Mutations in a minibinder designed against a Flavobacterium helix-turn-helix protein

The target is a bacteriophage CI repressor helix-turn-helix domain-containing protein from Flavobacterium.

Target sequence: MNDITIRFLDVYNYLLKDKQVSNPSHFAKMIEISTSTMNEILKGRSNAGINPIQNTVKNFTEINAEWLLTGAGNTIKKGNSVIENTIEEQNITDELKDKTDLIKFQRKKIEDLEKEILKLKKDKEASESHLYVAEPKPEMKKESKK

Starting binder sequence: SPPLSFNGPMTEADKRELKRMVDRGDPLTTDEKWNAEYLLELMADATKDPAEKAALKAEADRILAELQQ

Backbone model:
Amino acid sequence: MNDITIRFLDVYNYLLKDKQVSNPSHFAKMIEISTSTMNEILKGRSNAGINPIQNTVKNFTEINAEWLLTGAGNTIKKGNSVIENTIEEQNITDELKDKTDLIKFQRKKIEDLEKEILKLKKDKEASESHLYVAEPKPEMKKESKK
Amino acid sequence: SPPLSFNGPMTEADKRELKRMVDRGDPLTTDEKWNAEYLLELMADATKDPAEKAALKAEADRILAELQQ
């Protein structure tokens, strides 16, 4: 089984877990291949051809076509969180791809804490000390329905 | 009884119950319809008799048409 087919099946499993498709036949219908073809791919008896690959990215636009074809980048195009880089997060090599969901969760927690800090800052506004030029210091989700 | 839930390949028990529901004409949820369509295509692929294969595919196509409404 070639690497493109492995990533194609990873897309199918993602869509199944996300409840966008119910089974191999449902996915096959959406990407305009036969259920038999999809089953042969699932059994590892054939690779995904260019047509199912093309139709996958056309029908499921959140899927990164570059990643599907080459393995480069993230599986899902959208990766932004609502939290700006209030804590500096550095790109690291391929390990960043595996930790995207964790980062989104952590950014959510930071946002919640920042809201709490803002409330406290409002109460403490009168005790603020002078700021000097600071030295440099220098840091998963959606729901599917049936 | 509660609707069938499919979190992976259909078990043999799932296939048996879903087939009975289809044969009785039970109302099916959307997820049950997708899995009934899939089951009928699997049965058609396993069937060598051309008339039986065609009948199974026709039944699958009828369920697919319901899903497209």

All structures and effects described here come from prediction, and none has been measured.

Round 1. N7G/D31E gives a poorer predicted binder than the starting design, which remains the incumbent. Originally, the binder's loop residue N7 grazes target K19, and D31, in helix 2, hydrogen-bonds to target S22. Glycine loosens the loop and glutamate lengthens the acidic side chain, but the variant cannot be placed reliably, so its contacts are unknown.

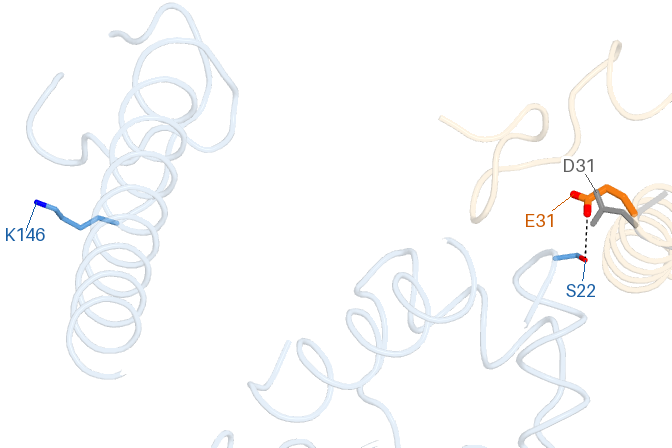
D31E with target S22 and K146, showing the old side chain in gray, the new one in orange and target residues in blue. Each close-up shows one of several predicted models, with close polar atoms joined by dashes; only those that persist from model to model count as bonds in the text.

Round 2. N7G alone also yields a poorer predicted binder and is dropped. Its position on the target is again uncertain. The faint contact of N7 with target K19 seems too little to explain this, and added loop flexibility may contribute.

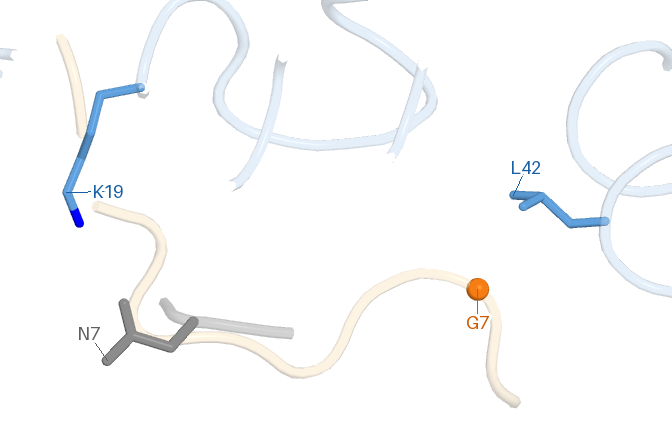
N7G laid onto the earlier pose, with target K19 and L42.

Round 3. With Y38E/E41Q/D45A, the design is a far poorer predicted binder and has no dependable pose. All three sites lie in helix 2. In the incumbent, Y38 rests against target N23, P24, S25 and T35, E41 forms a salt bridge with target K29 and a hydrogen bond to T35, and D45 hydrogen-bonds to target S36. An aromatic ring and two polar contacts change together, so the loss cannot be assigned to one mutation.

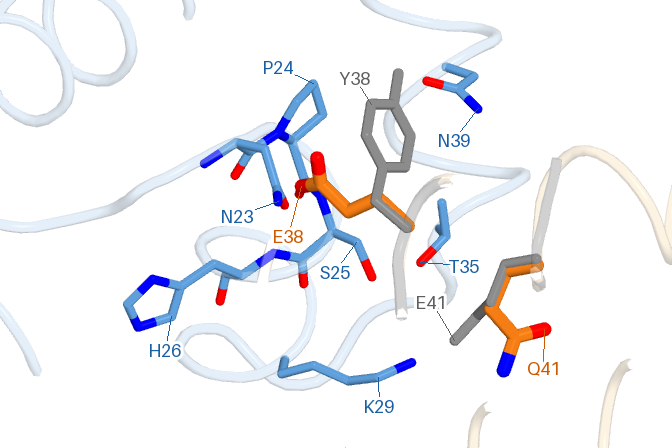
Y38E/E41Q laid onto the earlier pose, with target N23, P24, S25, K29 and T35.

Round 4. N7G/M10R/D31E produces a better predicted binder and becomes the incumbent. The pose shifts: G7 lies loosely against target Y12, L16, S22 and N23, E31 only brushes target S22, and binder E41 gains a hydrogen bond to target S25. M10R is the sole difference from round 1, so it accounts for the reversal in this combination. Neither methionine nor arginine at this loop position contacts the target consistently, which suggests an indirect effect, perhaps on loop shape.

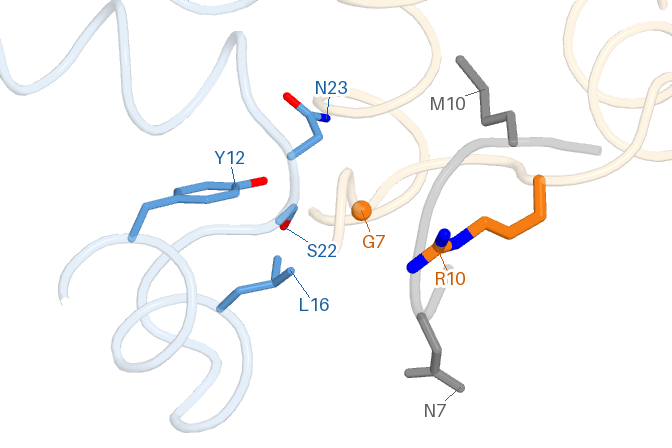
N7G/M10R with target Y12, L16, S22 and N23, the old binder laid onto the new pose.

Round 5. E37R makes the design a far poorer predicted binder, with no reliable placement. In helix 2 of the incumbent, E37 hydrogen-bonds to target S25 and forms a salt bridge with target K29. Arginine would put a longer, positive side chain beside that lysine, probably replacing attraction with repulsion.

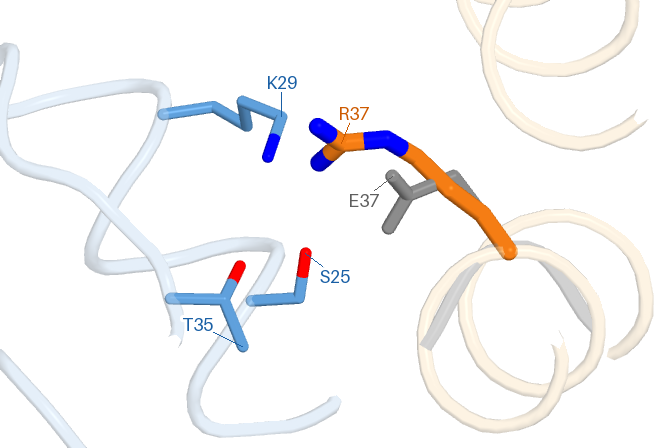
E37R laid onto the earlier pose, with target S25, K29 and T35.

Round 6. A far poorer predicted binder results from F6L/N35Y. The incumbent's loop residue F6 makes a backbone hydrogen bond to target Y12, and N35, in helix 2, hydrogen-bonds to target N23. Leucine keeps the backbone groups but could reshape the loop, while tyrosine may be too large to replace the amide. The variant's pose is uncertain, and the two effects are not separated.

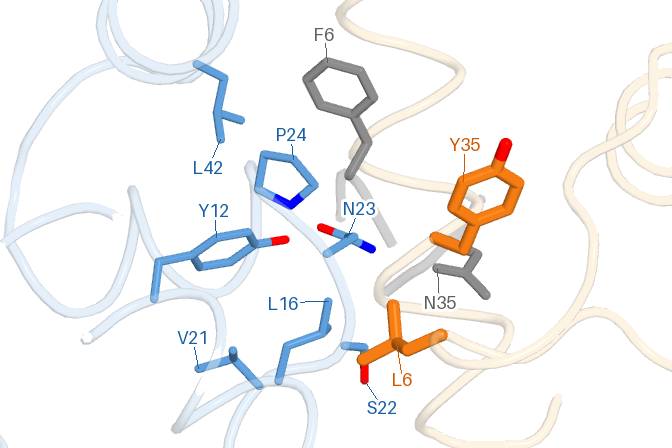
F6L/N35Y laid onto the earlier pose, with target Y12, L16, N23 and P24.

Round 7. L28M/K48T gives a better predicted binder, and both mutations are carried forward. They exchange one hydrophobic side chain for another and remove a positive charge, each in a loop. Neither position has a persistent target contact before or after, so the contacts do not explain the gain or show which mutation matters.

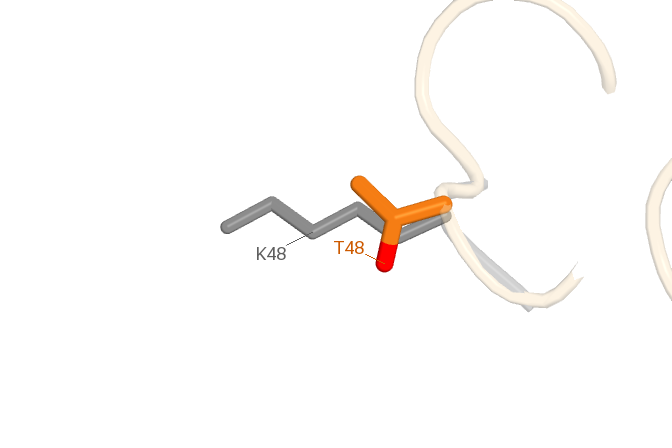
K48T, with the old binder laid onto the new pose and no target residue close enough to draw.

Round 8. The L42Y/L64Y variant is a far poorer predicted binder and lacks a trustworthy pose. In the incumbent, L42 of helix 2 lightly touches target N39, and L64 of helix 3 lies against target K29. Leucine suits the hydrocarbon stem of a lysine. A larger, partly polar ring at either site might crowd the interface or disturb the binder's helices.

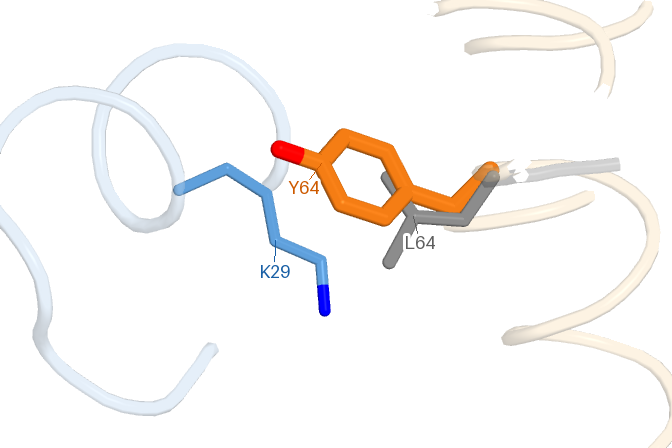
L64Y with target K29.

Round 9. K57L yields a better predicted binder, which becomes the incumbent. Neither the lysine nor the leucine at this helix 3 position engages the target steadily. Leucine favors helices and might stabilize the binder's fold, but the contacts offer no explanation.

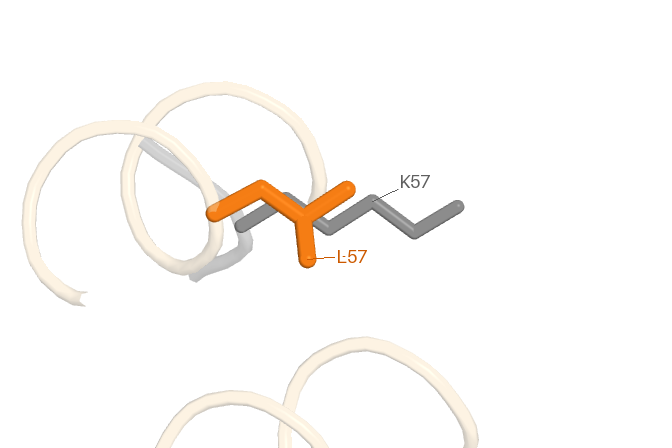
K57L, with no target residue close enough to draw.

Round 10. F6H/E31M/E37Q leaves a far poorer predicted binder. Where F6 now only skims target L16, H6 makes a backbone hydrogen bond to target Y12 and leans on target L42. M31 sits more closely against target S22 than E31 does. Q37 keeps the hydrogen bond to target S25 but, being neutral, loses the salt bridge with K29. That loss is a plausible cause, consistent with round 5, although E37Q is not tested alone.

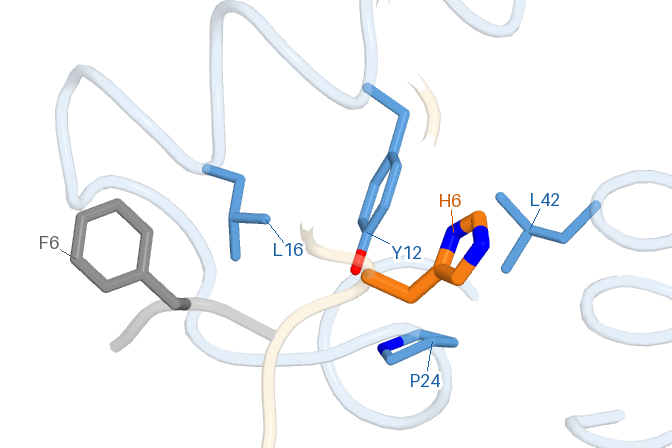
F6H with target Y12, L16, P24 and L42, the old binder laid onto the new pose.

Round 11. With L4K, the design is an essentially equivalent predicted binder, and the incumbent stays. This loop position near the N-terminus has no lasting target contact with either side chain, which may be why it tolerates both a hydrophobic and a charged residue.

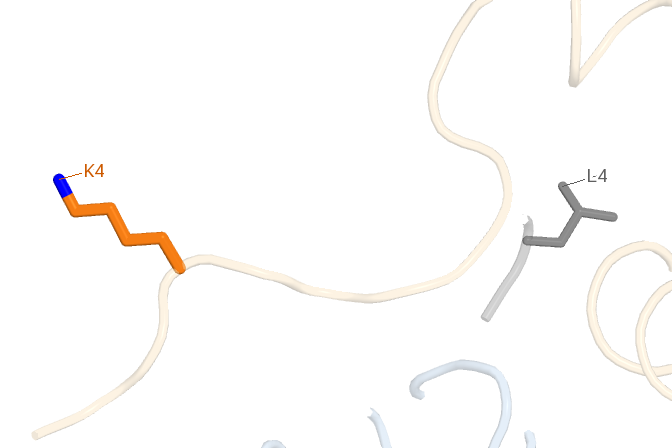
L4K, with the old binder laid onto the new pose and no target residue close enough to draw.

Round 12. The reversion E31D gives neither a better nor a poorer predicted binder, so E31 is kept. The shorter aspartate restores a hydrogen bond to target S22, which glutamate merely grazes. Meanwhile, binder W34 loses a hydrogen bond to target H26, and the two changes may offset each other.

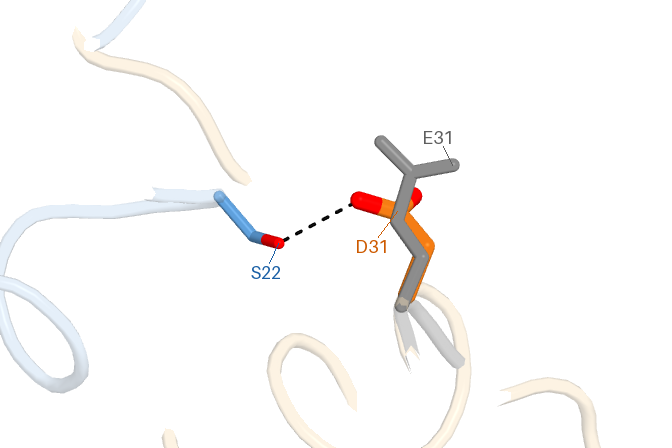
E31D with target S22.

Round 13. E41F turns the incumbent into a far poorer predicted binder. E41 hydrogen-bonds to target S25 and T35, rests against T35 and forms a salt bridge with K29. F41 instead lies against target T35, S36 and N39 in a shifted pose. Binder W34 also loses its hydrogen bond to target H26, and binder E37 its salt bridge with K29. Nonpolar contact apparently cannot replace this polar network.

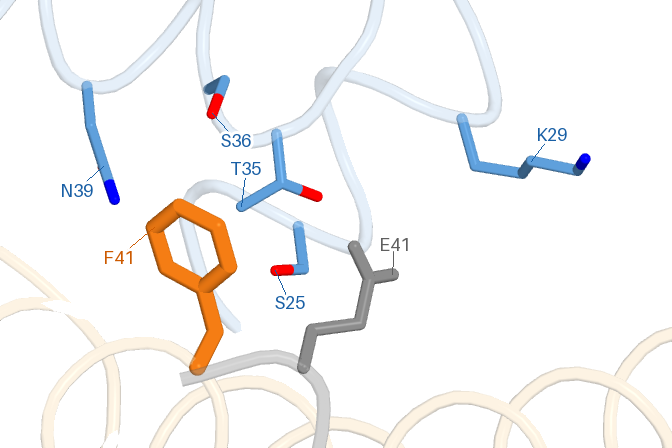
E41F with target S25, K29, T35, S36 and N39.

Round 14. E41Y likewise gives a far poorer predicted binder, this time without a dependable pose. Tyrosine offers a hydroxyl for hydrogen bonding, but it is bulky and uncharged. Both aromatic substitutions suggest that the site between target S25, K29 and T35 suits a carboxylate.

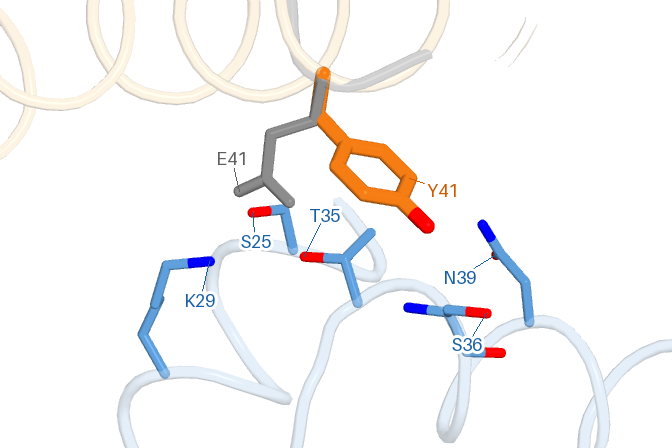
E41Y laid onto the earlier pose, with target S25, K29, T35, S36 and N39.

Round 15. G8Y/Y38T results in a far poorer predicted binder that cannot be placed with confidence. The incumbent's loop residue G8 forms a backbone-to-backbone hydrogen bond with target S22, a close approach that a large side chain could obstruct. Y38 covers target N23, P24, S25 and T35 and now also hydrogen-bonds to N39. Threonine has a hydroxyl but little of that reach. Either mutation could be responsible.

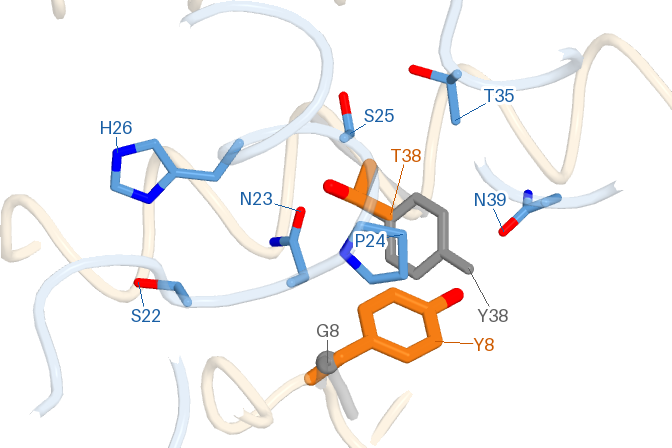
G8Y/Y38T laid onto the earlier pose, with target S22, N23, P24, S25, T35 and N39.

Round 16. E31A/Y38I is a far poorer predicted binder, and its pose is unresolved. Alanine removes an acid that only lightly contacts target S22. Isoleucine is hydrophobic but lacks the flat ring that covers target P24 and the hydroxyl that reaches N39. Y38I is the likelier cause, since every variant replacing Y38 fares badly, although each carries other mutations.

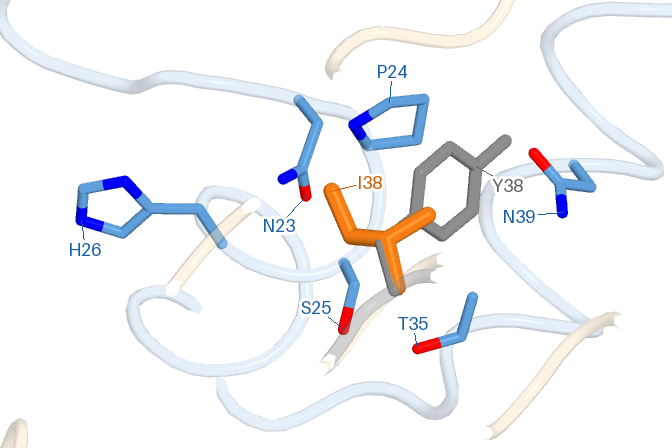
Y38I laid onto the earlier pose, with target N23, P24, S25, T35 and N39.

The best design overall is the incumbent from round 9, carrying N7G/M10R/L28M/D31E/K48T/K57L. It is a far better predicted binder than the starting design, and its interface is modelled with confidence.

Final binder sequence: SPPLSFGGPRTEADKRELKRMVDRGDPMTTEEKWNAEYLLELMADATTDPAEKAALLAEADRILAELQQ

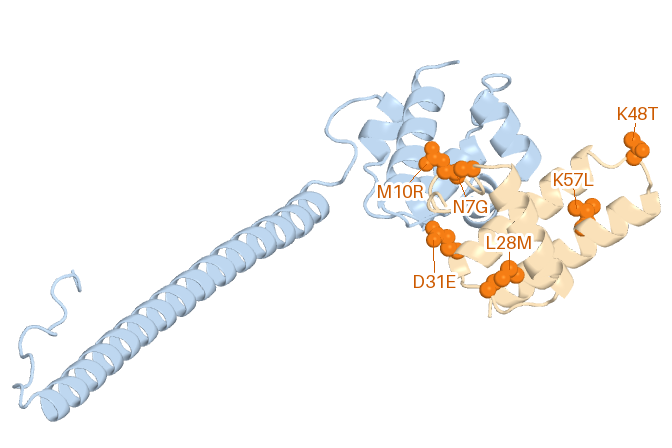
The final complex, with the target in pale blue, the binder in pale orange and side chains that differ from the start as orange spheres.

The predictions favor a binder that presents two acids and two aromatic rings from helix 2. E37 and E41 both pair with target K29 and hydrogen-bond to S25, and E41 also engages T35. Y38 covers target N23 to S25 and T35 and hydrogen-bonds to N39. W34, which is never mutated, lies against target S22, H26 and K29 and hydrogen-bonds to H26 and, through backbone, to N23. Around these, the models favor keeping the amide of N35 at target N23, the small G8 beside S22 and the aliphatic L64 against K29, though each is changed only in combination.

The predictions most clearly disfavor a positive charge at binder position 37 and an aromatic ring at 41. With less certainty, they also disfavor a neutral residue at 37, loss of the ring at 38, and tyrosine at 8, 35, 42 or 64. Position 31 accepts either acid in the final design, and position 4 accepts leucine or lysine. The favored route is to preserve the helix 2 contacts and vary residues away from the target, where M10R (together with N7G/D31E), L28M/K48T and K57L each improve predicted binding.